A protein surface that mixes exposed aromatic and aliphatic side chains with polar loops poses a double problem: a binder must cover the greasy parts closely without burying polar groups that have no partner. Such a site lay on the target here, a DUF2190 family protein from an unclassified Bradyrhizobium, and the binder was a helical miniprotein of 64 residues. All structures, and every verdict on whether binding rose, fell or held steady, came from computation and were not measured.

Target sequence: MRSMLSKGRNLTVPAITTAVVGGQAVKYGSLFGIIEADTAVGDDAVLVRNGVFSDQPKDTAAAWTFGDVIYWDDTAKKFTKTATNNLRVGYAVAAALQADTMGTVVLGVDTV

Starting binder sequence: SMERIAELISKIIPAIQIANYFRDMANSGELDSKEEYEEAMSFYKEARKSLRKAIEALIEELNS

Co-folded model of the target and the binder:
Amino acid sequence: MRSMLSKGRNLTVPAITTAVVGGQAVKYGSLFGIIEADTAVGDDAVLVRNGVFSDQPKDTAAAWTFGDVIYWDDTAKKFTKTATNNLRVGYAVAAALQADTMGTVVLGVDTV
Amino acid sequence: SMERIAELISKIIPAIQIANYFRDMANSGELDSKEEYEEAMSFYKEARKSLRKAIEALIEELNS
Repeated sequence: MRSMLSKGRNLTVPAITTAVVGGQAVKYGSLFGIIEADTAVGDDAVLVRNGVFSDQPKDTAAAWTFGDVIYWDDTAKKFTKTATNNLRVGYAVAAALQADTMGTVVLGVDTV
Repeated sequence: SMERIAELISKIIPAIQIANYFRDMANSGELDSKEEYEEAMSFYKEARKSLRKAIEALIEELNS
């Protein structure tokens, strides 16, 4: 997983109930981020809330271009451009073809 | 058309937000390496390019 962190904050999610791997995007209730390192059931996971993340799962509904608004589909476990029923999480920062199954996102970008 | 104008405006705001994010990161003094600084600046430049393209397309649309 490639990550370039801003001054944002990581969160500790205690005693997780489903094992996760480093680089995995997860939604814990209203919290969203990228798992920092492989974490077993019962251990505390570190959730990285901002930065640039490559090789993230992308749905095949549309191509991405730089600056597209990106959402998380928690049912499909994929990033998407489809807004309906999905959590807004960031922006695409690299082009991806419609059929590509991976993409690059920046998470935690605040409006100024 | 007004729909095209709205679409182009909708591209401008994300480009600004992304550019600000990476400029602030590059200028923070908290990056650990020259490689990280150069990577942040590369994303900043890409966001500026996206912004310029959207603005140029908008001007062209308004002049048509």

In the starting model, Pro14, Gln17 and Ile18 of the binder's first helix met target Tyr91, while binder Tyr21 and Phe22 lay against target valines. The second helix placed Phe43 on target Val52 and Val93, and Glu46, Ala47 and Ser50 around target Phe66. This design served as the initial lead.

The first candidate changed Met25 to Tyr in the first helix, and Phe43 to Arg and Glu46 to Lys in the second, and was predicted to be strongly deleterious. No reliable complex emerged. Met25 had rested on target Leu5 and Ser6, and Glu46 on target Phe66. Putting a charge where Phe43 had covered valines was a plausible cause, though not an isolated one.

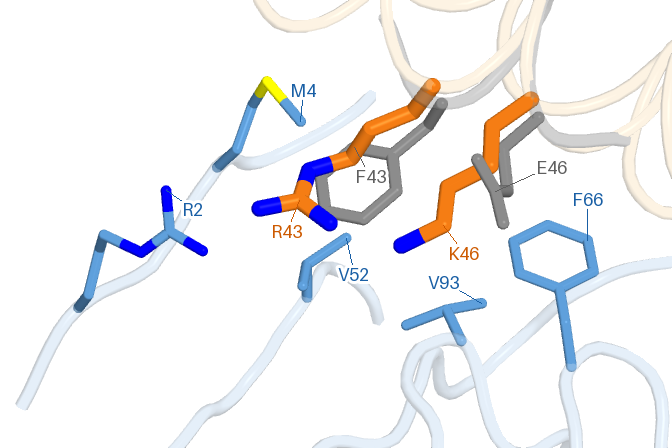
Phe43 to Arg and Glu46 to Lys, overlaid on the earlier pose near target Val52, Phe66 and Val93, with old side chains gray, new ones orange and target residues blue. These views use one predicted model apiece and draw its polar contacts as dashes; some don't hold up in repeat predictions, and the text doesn't count them.

Glu30 to Asp and Leu31 to Val in the binder's loop, with Glu39 to Arg in the second helix, sent computed binding sharply down. Asp30 traded a glancing contact with target Lys7 for a salt bridge to target Arg9. Val31 lost a faint touch on target Leu5, and position 39 had no stable partner before or after. These small changes did not explain so large a drop.

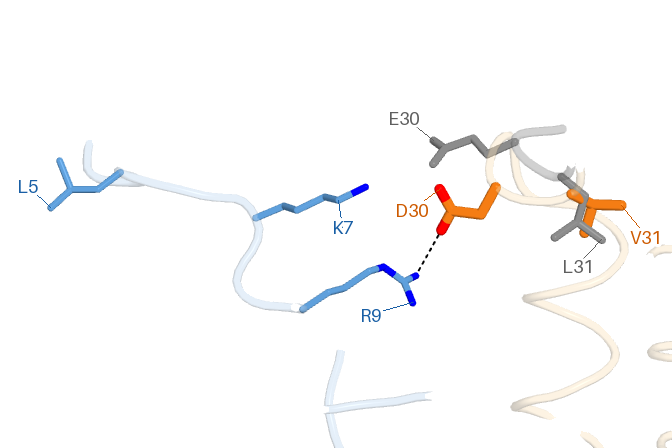
Glu30 to Asp and Leu31 to Val, with target Leu5, Lys7 and Arg9.

Pro14 to Ser and Gln17 to Leu in the first helix, plus Glu36 to Asp in the second, were predicted to be beneficial, and this candidate became the current lead. Ser14 still lay against target Tyr91, whereas Leu17 gave up the glutamine's hydrogen bond to that residue and only grazed the surface. Asp36 newly met target Leu5, and binder Lys11 gained a salt bridge to target Asp68. Removing a proline may have relaxed the helix, but no single substitution could be credited.

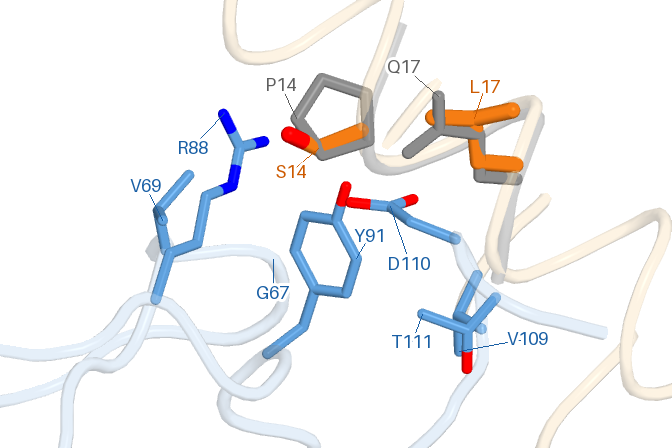
Gln17 to Leu and Pro14 to Ser, with target Gly67, Tyr91, Val109 and Asp110.

A candidate carrying Leu17 to Phe, Ile18 to Gly and the loop substitution Glu30 to Arg scored far below the current lead. Its placement on the target was uncertain. Positions 17 and 30 had been peripheral, but Ile18 had spanned target Phe66 and Tyr91. Glycine would remove that nonpolar cover and tends to loosen a helix, making it the likeliest culprit.

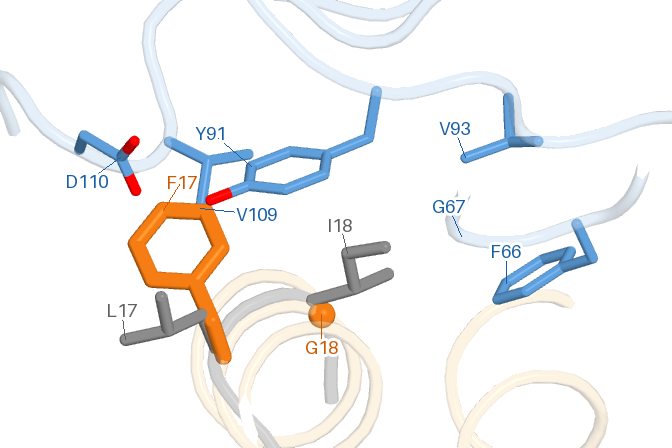
Ile18 to Gly and Leu17 to Phe, overlaid on the earlier pose near target Phe66, Tyr91 and Val109.

Ser50 to Thr, alone in the second helix, was computed to be favorable and was carried forward. Both residues lay against target Phe66, and threonine's extra methyl group probably gave the ring more nonpolar surface to rest on. Elsewhere, binder Lys11 settled against target Gly67, and binder Asp36 formed a salt bridge with target Arg2.

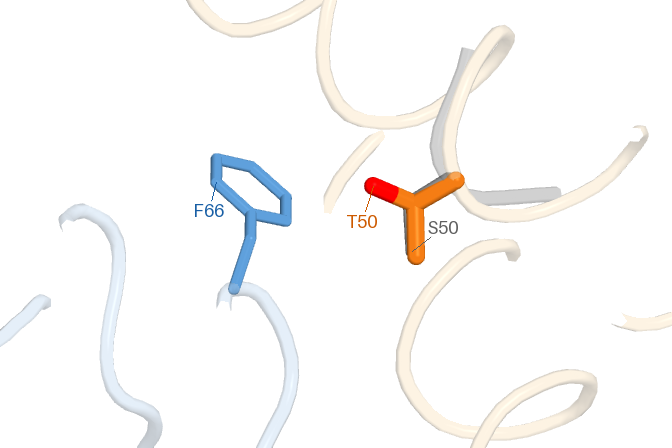
Ser50 to Thr, with target Phe66.

For Ser14 to Tyr, Tyr21 to Thr and Phe22 to Met, all in the first helix, the predicted effect was strongly negative. The model gave no dependable binding arrangement. In the current lead, Ser14 hydrogen-bonded to the backbone of target Gly67, and Tyr21 to that of target Gly51, while the rings at 21 and 22 together covered target Val52, Val106 and Val109. Crowding at 14 and the loss of both rings could each have contributed.

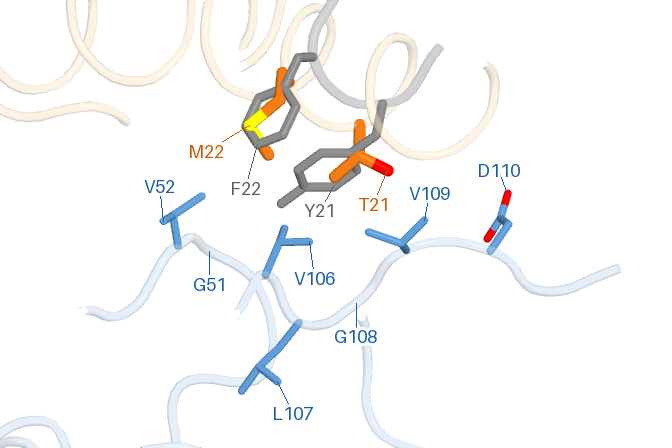
Tyr21 to Thr and Phe22 to Met, with target Gly51, Val52, Val106 and Val109.

Computed binding went down steeply with Phe22 to Trp, Ala47 to Leu and Thr50 to Tyr. No convincing complex was found. Phe22 had fitted against target Val52 and Val106, and the other two, on the second helix, against target Phe66. Each replacement was larger, so the combination may have overfilled the interface.

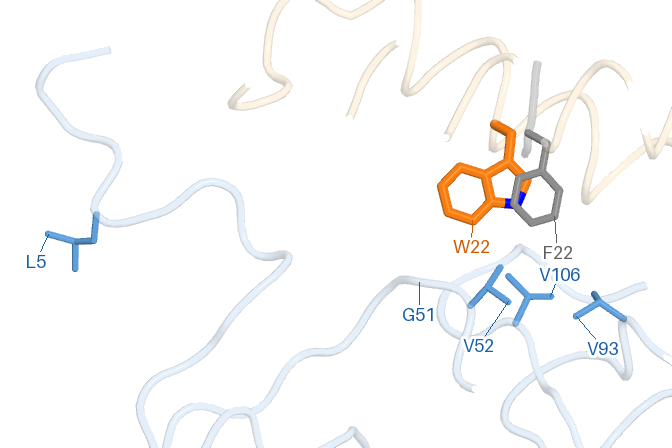
Phe22 to Trp, with target Leu5, Val52, Val93 and Val106.

The candidate with Met25 to Leu, Glu39 to Lys and Phe43 to Tyr scored above the current lead and replaced it. Leu25 kept target Leu5 and met target Lys7 in place of Ser6. Lys39 lay against target Leu5, and the salt bridges from binder positions 36 and 39 to target Arg2 disappeared. Tyr43 preserved the phenylalanine's contacts with target Leu5, Val52 and Val93. Meanwhile, binder Tyr21 gained hydrogen bonds to target Asn50 and the backbone of target Leu5. A closer fit around that leucine apparently outweighed the lost charge pairs, though the credit belonged to the set.

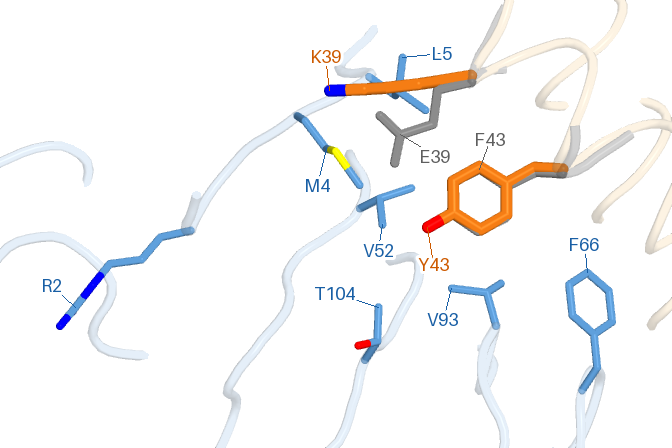
Phe43 to Tyr and Glu39 to Lys, with target Arg2, Leu5, Val52 and Val93.

Leu25 to Met, Asp36 to Glu and Thr50 to Ser, each a return to the starting residue, were computed to be highly unfavorable. All three still touched the target, but Met25 no longer reached target Lys7. Binder Tyr21 lost its hydrogen bond to the target Leu5 backbone, and binder Lys11 stopped resting on target Gly67. Conservative substitutions thus seemed able to disturb contacts well beyond their own positions.

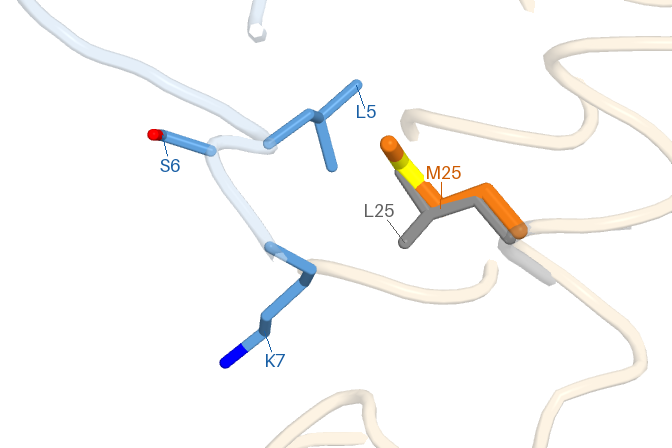
Leu25 to Met, with target Leu5, Ser6 and Lys7.

Combining Ile18 to Phe, Tyr21 to Asn and Glu30 to Asp gave a strongly negative predicted effect. The binder could not be placed with confidence. Asparagine was probably too short to reproduce the hydrogen bonds and valine contacts of Tyr21, and a rigid ring at 18 may have fitted poorly against target Phe66 and Tyr91. Glu30 had only brushed target Lys7.

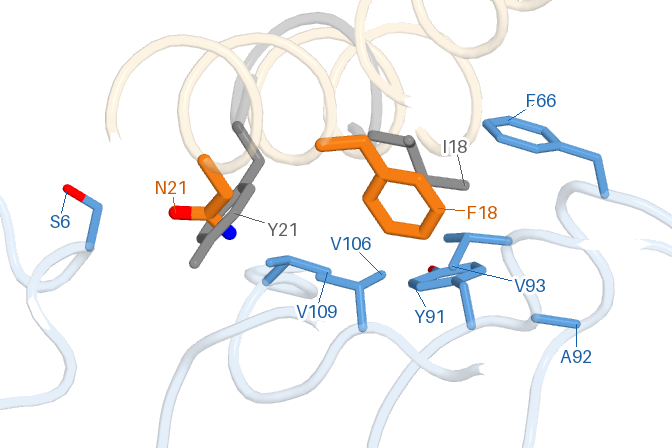
Ile18 to Phe and Tyr21 to Asn, with target Phe66, Tyr91, Val106 and Val109.

With Tyr21 to Gln, Leu31 to His and Asp36 to Glu, the candidate scored far below the current lead. The binder shifted, and Gln21 retained only target Val109, with none of the tyrosine's hydrogen bonds. His31 and Glu36 found no lasting partners, and binder Phe22 and Leu25 both left target Leu5. This suggested that Tyr21 had helped hold its neighbors in position.

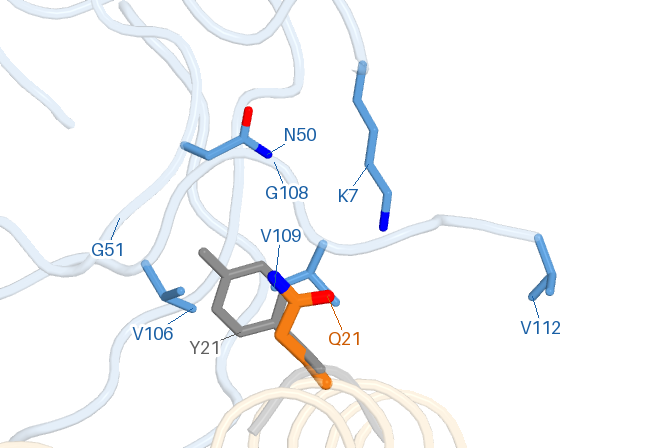
Tyr21 to Gln, with target Lys7, Asn50, Gly51 and Val109.

Leu17 to Tyr, Tyr21 to Leu and Phe22 to Arg were predicted to be severely deleterious. The calculation settled on no trustworthy complex. Position 17 had made only light contact, but leucine at 21 lacked a hydrogen-bonding hydroxyl, and arginine at 22 would bring charge to the nonpolar patch of target Leu5, Val52 and Val106.

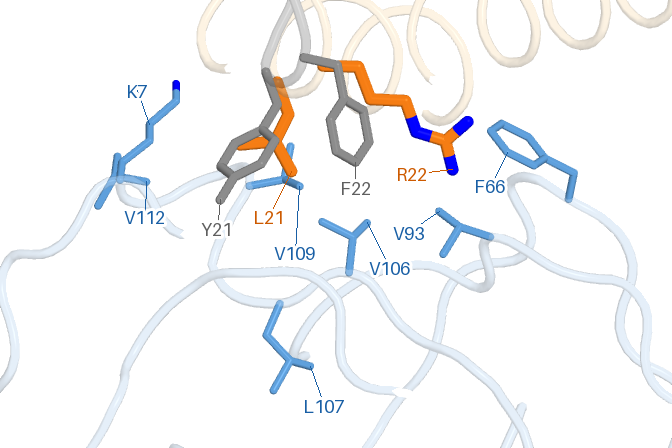
Tyr21 to Leu and Phe22 to Arg, overlaid on the earlier pose near target Lys7, Val106 and Val109.

Ile18 to Lys, by itself, drove computed binding far down. This one substitution left the binder without a well-defined position. The isoleucine had rested on target Phe66 and Tyr91, and the likely reading was that this site needed a compact hydrocarbon and could not accommodate a buried charge.

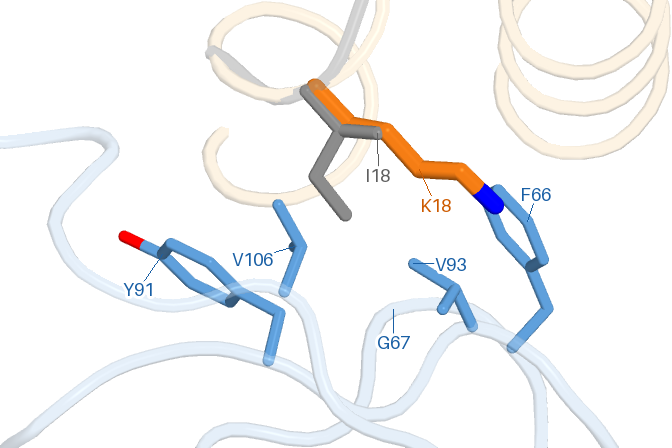
Ile18 to Lys, overlaid on the earlier pose near target Phe66, Tyr91 and Val106.

The lone loop substitution Leu31 to Ile was predicted to be neutral, and the current lead was kept. The slight contact with target Leu5 vanished, which implied that it had contributed little.

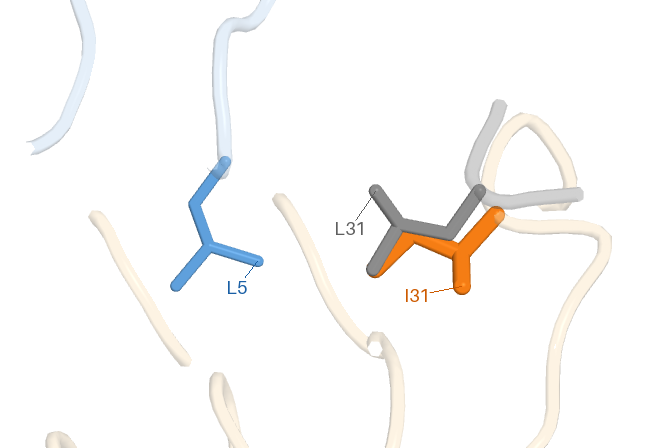
Leu31 to Ile, with target Leu5.

Ser14 to Leu, also made alone, was computed to be very unfavorable. No credible complex remained. Serine had sat against target Gly67 and Tyr91 while hydrogen-bonding to the glycine's backbone. Leucine could not make that bond and was probably too bulky for so close an approach.

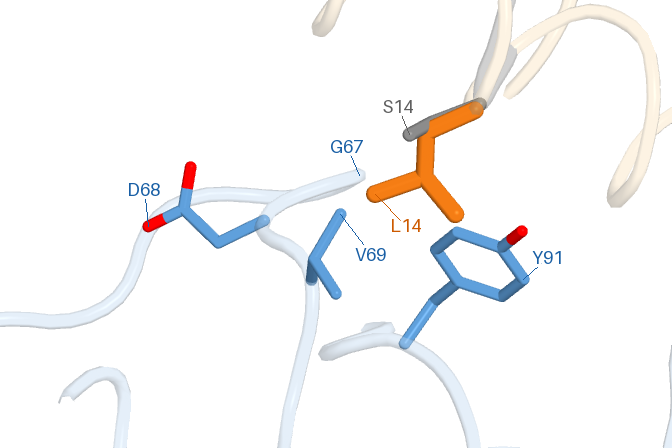
Ser14 to Leu, overlaid on the earlier pose near target Gly67, Asp68, Val69 and Tyr91.

The predicted effect of Ser10 to Asn and Tyr21 to Arg in the first helix, with Lys39 to Asp in the second, was large and negative. Arg21 hydrogen-bonded to target Ser6 and touched target Val109, but lost the tyrosine's other partners. Asn10 gave up a marginal contact with target Val69. Binder positions 36, 39 and 43 all lost target Leu5, and binder Leu25 lost target Lys7. The new hydrogen bond evidently could not make up for these losses.

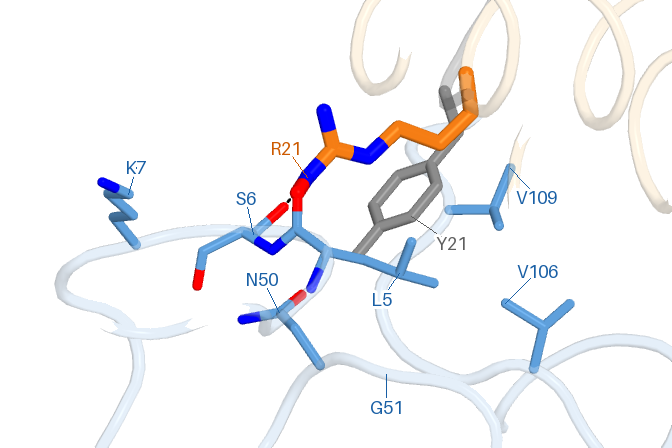
Tyr21 to Arg, with target Leu5, Ser6, Asn50, Gly51 and Val109.

A candidate bearing Ser14 to Ile, Ile18 to Leu and Lys39 to His scored far below the current lead. His39 stayed on target Leu5, and nonpolar contact actually spread: binder Leu17 and Leu18 both settled on target Val109, and binder Ile13 on target Val112. However, Ile14 lacked the hydrogen bond to target Gly67, and binder Lys11 lost its hydrogen bonds to target Thr65 and the Phe66 backbone. The extra packing appeared to be a poor exchange for those polar contacts.

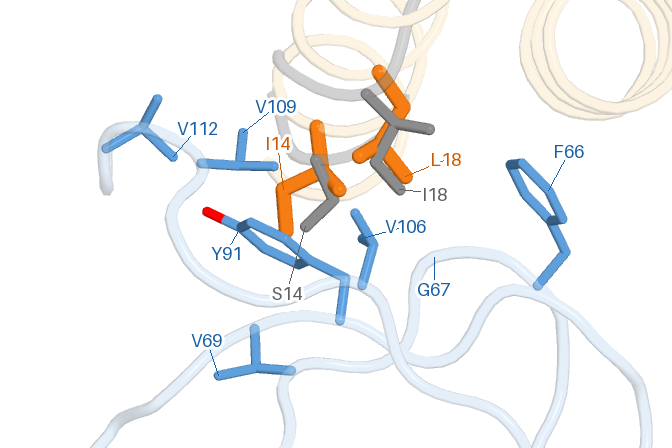
Ile18 to Leu and Ser14 to Ile, with target Phe66, Gly67, Tyr91 and Val109.

The best design overall was therefore the current lead, which carried Pro14 to Ser, Gln17 to Leu, Met25 to Leu, Glu36 to Asp, Glu39 to Lys, Phe43 to Tyr and Ser50 to Thr. Its predicted binding was far above that of the start, and its interface was modelled with confidence.

Final binder sequence: SMERIAELISKIISAILIANYFRDLANSGELDSKEDYEKAMSYYKEARKTLRKAIEALIEELNS

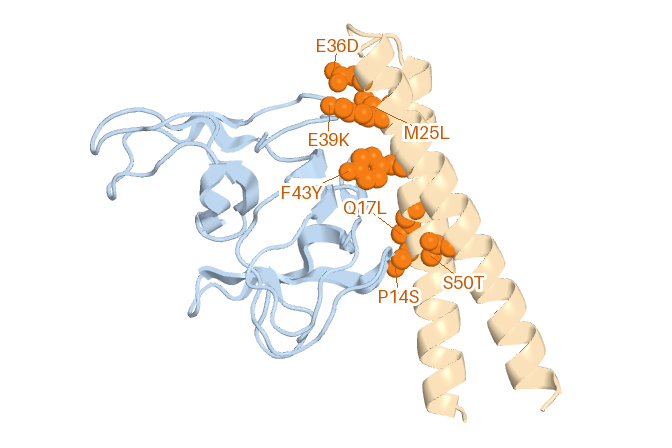
The whole final complex, with the target pale blue, the binder pale orange and side chains that differ from the start as orange spheres.

The predictions favored a nonpolar center held in place by hydrogen bonds at either end. In the center, they favored binder Ile18 against target Phe66 and Tyr91, aromatic rings at binder positions 22 and 43 over target Leu5 and the valines, and binder Thr50 beside Ala47 on target Phe66. At one end, a small Ser14 and a long Lys11 on the binder engaged the target stretch from Thr65 to Asp68. At the other, binder Tyr21 supplied both a ring and hydrogen bonds, while binder Leu25, Asp36 and Lys39 gathered around target Leu5. Every candidate lacking Tyr21 scored far lower, although it was never replaced alone.

The clearest things to avoid, according to the predictions, were a charge at binder position 18 and a bulky side chain at 14. Combined substitutions also argued, less directly, against charges at 22 or 43, against enlarging several central residues at once, and against trading hydrogen bonds to the target backbone for more nonpolar contact.